Side chains at the interface of a minibinder and an addiction module antidote protein

The starting design was a helical minibinder of 70 residues that lay with its third helix against the target, an addiction module antidote protein. Nothing was tested at the bench, and all structures and changes in binding were a model's predictions.

Target sequence: MGTGFQRVDLLAFDAADYLGSPEARADYMAAALEEGDASEIRRALNTVARSLGMTAVAEEAGLGRESLYKALGDNGNPEFVTVLKLMRAMGLKLSALPIDEG

Starting design: SNMTYEEMLAKLKEVLEDPNIPLEEKISTLREVIKARREQKDEQPEELQNQMGDLIAHAKAIIAQAERKQ

Along the binder's third helix, Gln51, Leu55, Ala57, His58, Lys60 and Ala61 covered a largely nonpolar surface that included target Leu11, Phe13, Tyr18, Tyr28 and Ala31. From the first helix, Leu9 and Lys13 touched target Leu10 and Phe13. Salt bridges joined binder Arg37 and Lys41 to target Glu40, binder Asp54 to target Arg43, and binder Arg68 to target Asp27. Each new design was made from, and compared with, the best so far, called the working design.

Asn50Leu, in the third helix, was predicted to diminish binding. Leucine rested against target Arg43 as asparagine had, but binder Asp54 traded its salt bridge to that arginine for a hydrogen bond to target Tyr28, and binder His58 lost touch with that tyrosine. A polar side chain may suit this charged neighbourhood better.

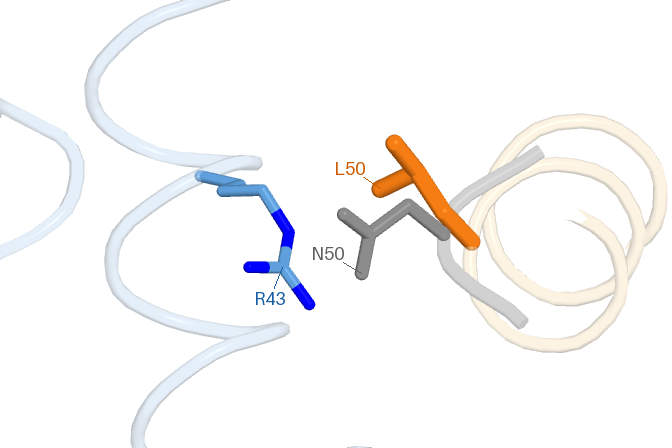
Asn50Leu beside target Arg43, with the old side chain gray, the new one orange and the target blue. Only one of the repeated predictions is pictured each time, with dashes for its possible hydrogen bonds; the discussion ignores those that don't recur across predictions.

Ala61Ser, further along that helix, was expected to reduce affinity. Serine kept alanine's contacts with target Asp27 and Tyr28 and added a hydrogen bond to the backbone of target Ala24, while binder His58 parted from Tyr28. The new bond perhaps did not repay the cost of taking a hydroxyl out of water.

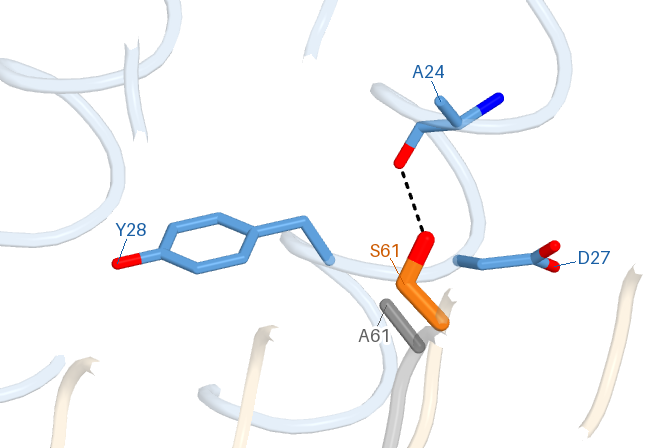
Ala61Ser with target Ala24, Asp27 and Tyr28.

Ala61Lys was predicted to be harmful. The binder could no longer be placed reliably, so the new contacts were unknown. A long, charged side chain plausibly did not fit where a methyl group had met target Asp27 and Tyr28.

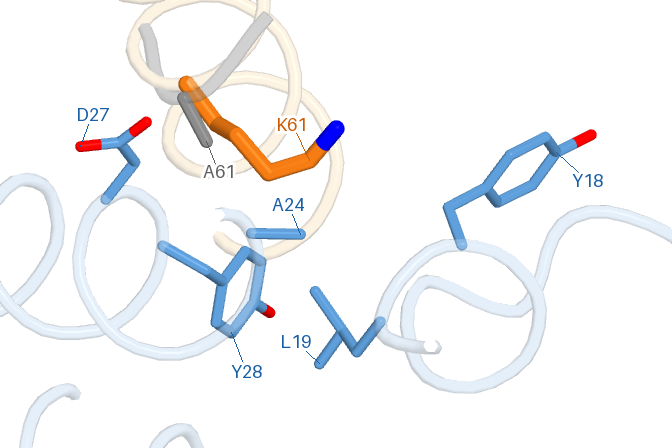
Ala61Lys with target Ala24, Asp27 and Tyr28.

Glu6Tyr and Arg68Leu together were predicted to diminish binding sharply. Glu6, in the first helix, had only grazed target Thr3, Arg7 and Leu10, whereas Arg68, in the third, had paired with target Asp27. Leucine cannot form that salt bridge, but the modelled complex was uncertain and neither mutation was tried alone.

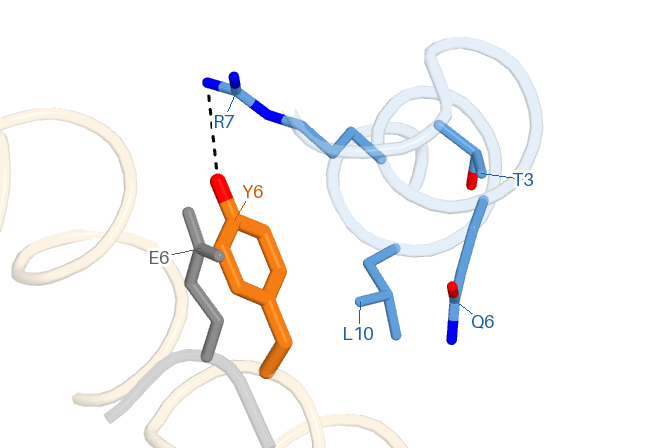
Glu6Tyr with target Thr3, Gln6, Arg7 and Leu10.

A design carrying Leu55Val and Lys60Phe was expected to reduce affinity greatly. No dependable arrangement emerged. The shorter valine may have fallen short of target Phe13, or the phenyl ring may have crowded target Ala31, where lysine had rested.

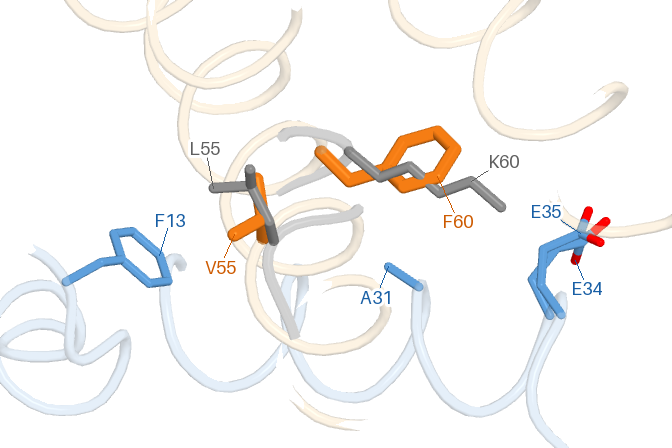
Leu55Val and Lys60Phe with target Phe13, Ala31, Glu34 and Glu35.

Pairing Ile34Arg with Lys60Asn was predicted to be very harmful. Ile34, in the second helix, had only brushed target Glu35, and Lys60 had lain against target Ala31. With the new placement in doubt, contacts could not explain the result.

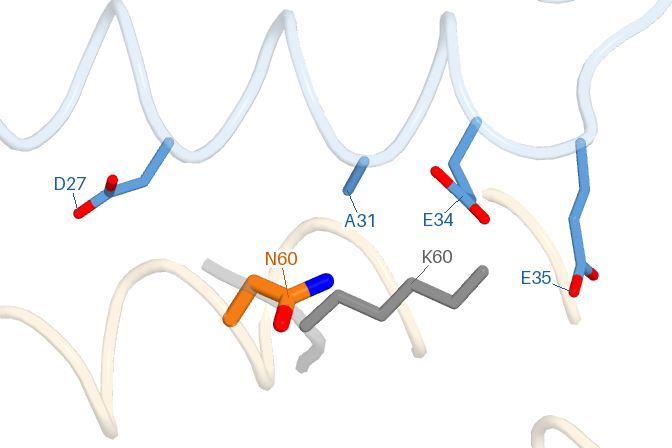
Lys60Asn with target Asp27, Ala31, Glu34 and Glu35.

Lys41Leu with Ala61Lys was predicted to diminish binding severely. This design, whose docking was unresolved, removed a second-helix salt bridge to target Glu40. That may have added to the penalty already seen for lysine at position 61.

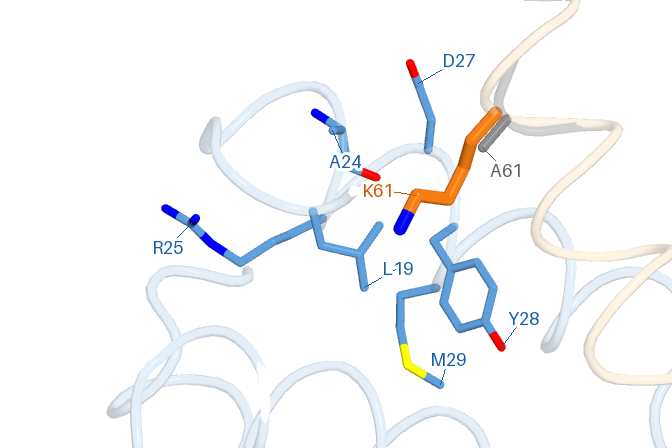
Ala61Lys, overlaid on the earlier design's pose, with target Ala24, Asp27 and Tyr28.

Lys41Asn and Ala57Gly were jointly expected to reduce affinity. Asparagine gave up the salt bridge to target Glu40, and glycine only skimmed target Tyr28 and Ala31, whereas alanine had sat against the tyrosine. Either loss could have mattered, as could glycine's tendency to loosen a helix.

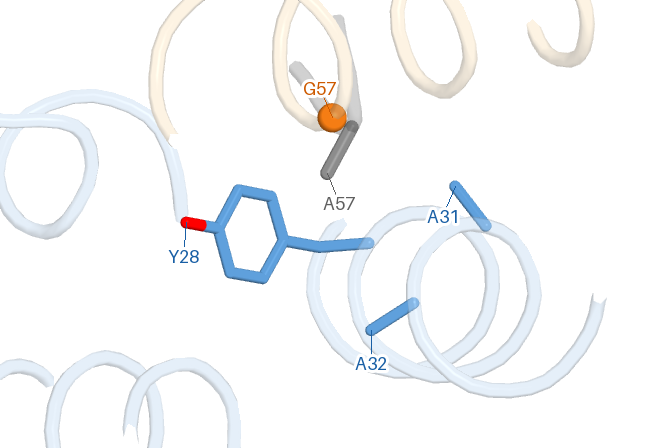
Ala57Gly with target Tyr28, Ala31 and Ala32.

Ala57Leu was predicted to boost binding strongly. Alanine had touched only target Tyr28, while leucine also reached Ala31 and Ala32 on the same target helix. It probably filled a nonpolar hollow, outweighing the loss of contact between binder His58 and target Tyr28. This became the working design.

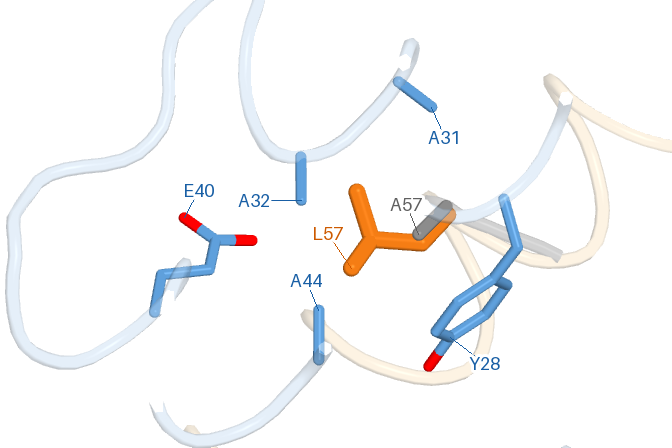
Ala57Leu with target Tyr28, Ala31 and Ala32.

Asn50Lys was predicted to leave binding about the same. Lysine gained a salt bridge to target Asp74 but stayed against the positive target Arg43, and binder Glu46 came near the like-charged Asp74. Attraction and repulsion may have cancelled, and the mutation was not kept.

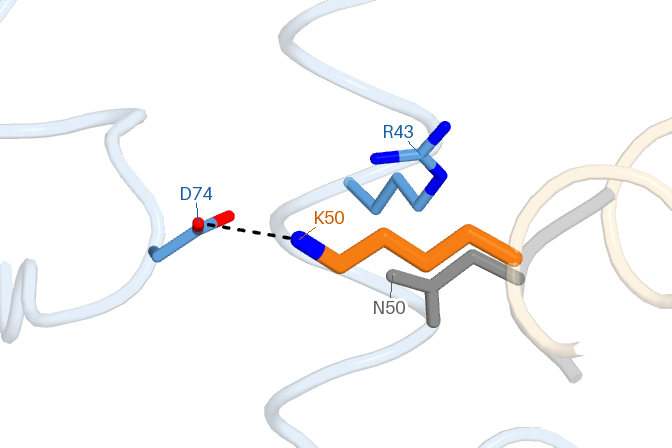
Asn50Lys with target Arg43 and Asp74.

Leu9Phe with His58Leu was expected to enhance affinity. Phe9 kept the contact with target Leu10 and added target Phe13. Leu58 held target Phe13 and Tyr18, as histidine had, and added target Ala15 and Tyr28. Binder Lys13 and Leu16 also engaged Tyr18. Fuller nonpolar cover of the target's aromatic rings was a likely cause, though the credit could not be divided. Both mutations entered the working design.

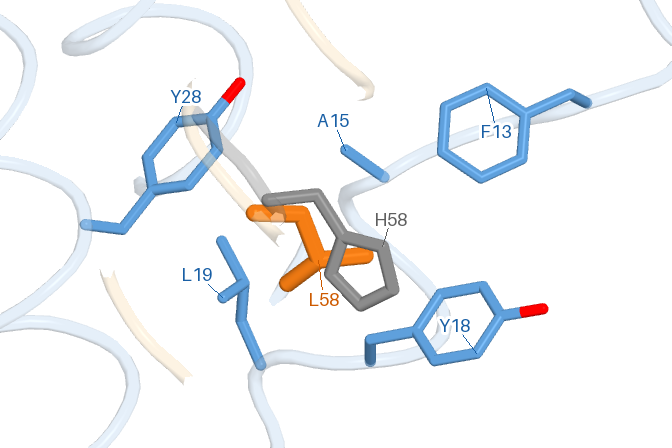
His58Leu with target Phe13, Ala15, Tyr18 and Tyr28.

The combination of Phe9Gln and Ala61Arg was predicted to be highly harmful. Glutamine left target Leu10 and Phe13 for Leu11, while arginine touched target Ala24 as well as Asp27 and Tyr28. Lost aromatic packing, a bulky charge at position 61, or both may have been responsible.

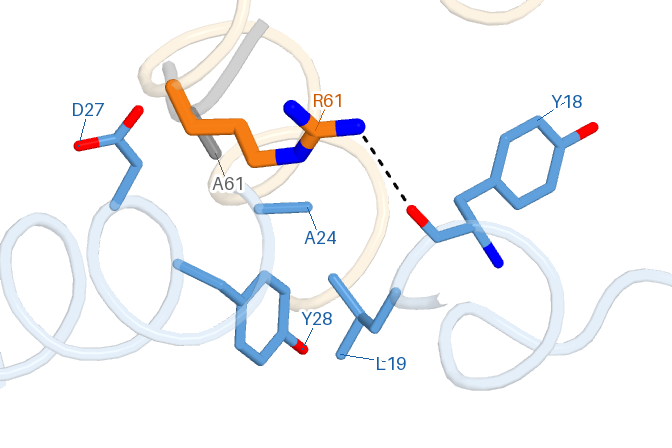
Ala61Arg with target Ala24, Asp27 and Tyr28.

Ala10Lys, in the first helix, was predicted to be harmless but no help. Neither side chain made lasting contact with the target, which probably explained the indifference, although a backbone hydrogen bond between binder Asn50 and target Arg43 disappeared. The working design stood.

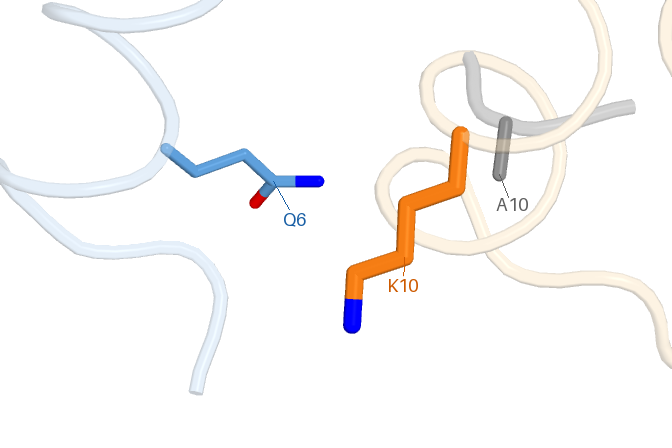
Ala10Lys with target Gln6.

With Ala64Thr, in the third helix, affinity was expected to stay much the same. Threonine just reached target Asp27, where alanine had made no stable contact. Elsewhere, binder Gln51 gained a hydrogen bond to the backbone of target Leu10 and binder Lys13 lost its bond to target Tyr18. Alanine was retained.

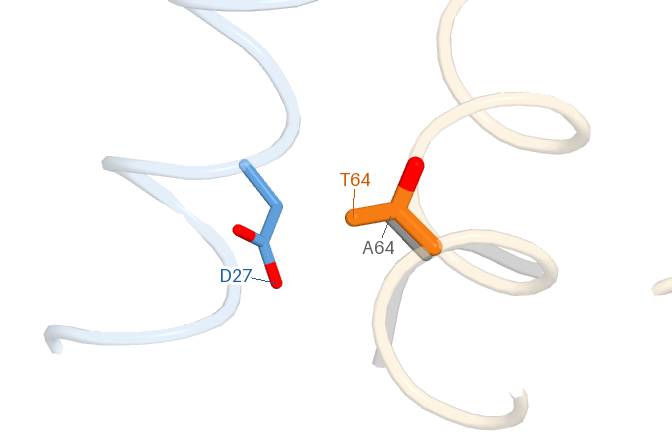
Ala64Thr with target Asp27.

Glu47Ile, earlier in that helix, was predicted to be neutral and was not carried forward. Both side chains leaned on target Leu11, suggesting that glutamate's carbon stem already supplied the useful contact.

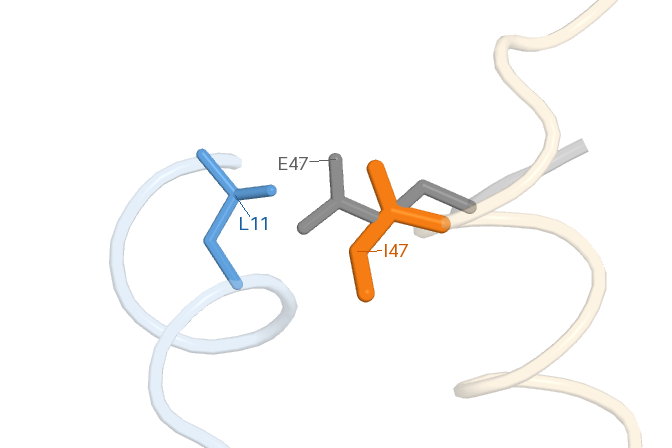
Glu47Ile with target Leu11.

Leu55Phe plus Ala61Tyr was predicted to diminish binding. Phenylalanine reached beyond target Phe13 to Asp14, Ala15 and Tyr18, and tyrosine added target Ala24. However, the binder shifted, losing contacts from its Lys13, Glu47 and Leu48 to target Tyr18, Leu11 and Arg7, respectively. The larger rings seemed to gain neighbours at the expense of overall fit.

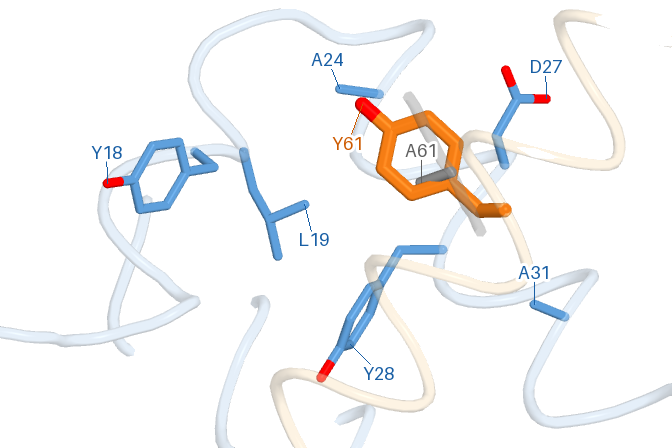
Ala61Tyr with target Ala24, Asp27 and Tyr28.

Glu24Ser and Lys41Gly, both in the second helix, were together predicted to be helpful. Neither position held the target steadily before or after, as Lys41 had already lost its salt bridge in the working design. Binder Lys13 exchanged its hydrogen bond to target Tyr18 for contact with target Phe13, but the contacts did not explain the gain. Both mutations were kept.

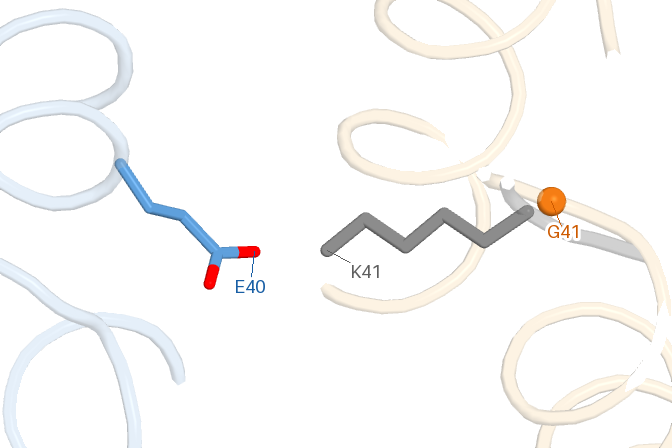
Lys41Gly with target Glu40.

The best design overall thus carried Leu9Phe, Glu24Ser, Lys41Gly, Ala57Leu and His58Leu, and was predicted to bind far better than the start.

Final design: SNMTYEEMFAKLKEVLEDPNIPLSEKISTLREVIKARREQGDEQPEELQNQMGDLILLAKAIIAQAERKQ

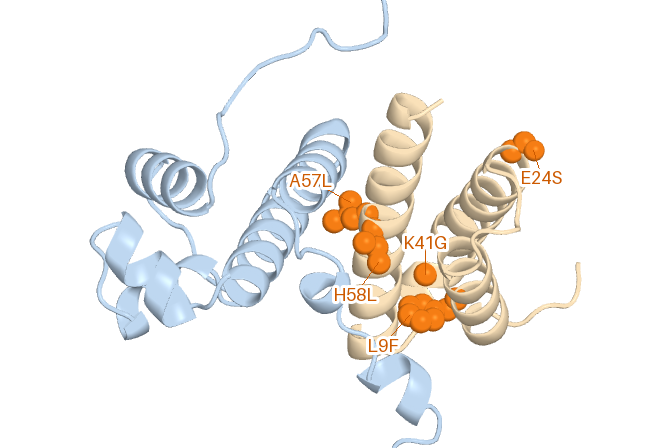
The final complex, with the target pale blue, the binder pale orange and side chains that differ from the start as orange spheres.

For this target, the predictions favored a nonpolar core of well-matched sizes. The clearest case was leucine at binder position 57, against target Tyr28, Ala31 and Ala32. Binder Phe9 and Leu58, favored as a pair, joined Leu55 around target Phe13, and position 61 did best as alanine. At the rim, the best design had salt bridges from binder Arg37, Asp54, Lys60 and Arg68 to target Glu40, Arg43, Glu35 and Asp27, respectively, and hydrogen bonds from binder Gln51 to the target backbone.

The predictions disfavored polar or bulky residues at binder position 61 and leucine at position 50. Designs that resized Leu55, put glycine at 57 or glutamine at 9, or replaced Lys60 or Arg68 also fared worse, although each of those mutations came with another and its own cost remained uncertain.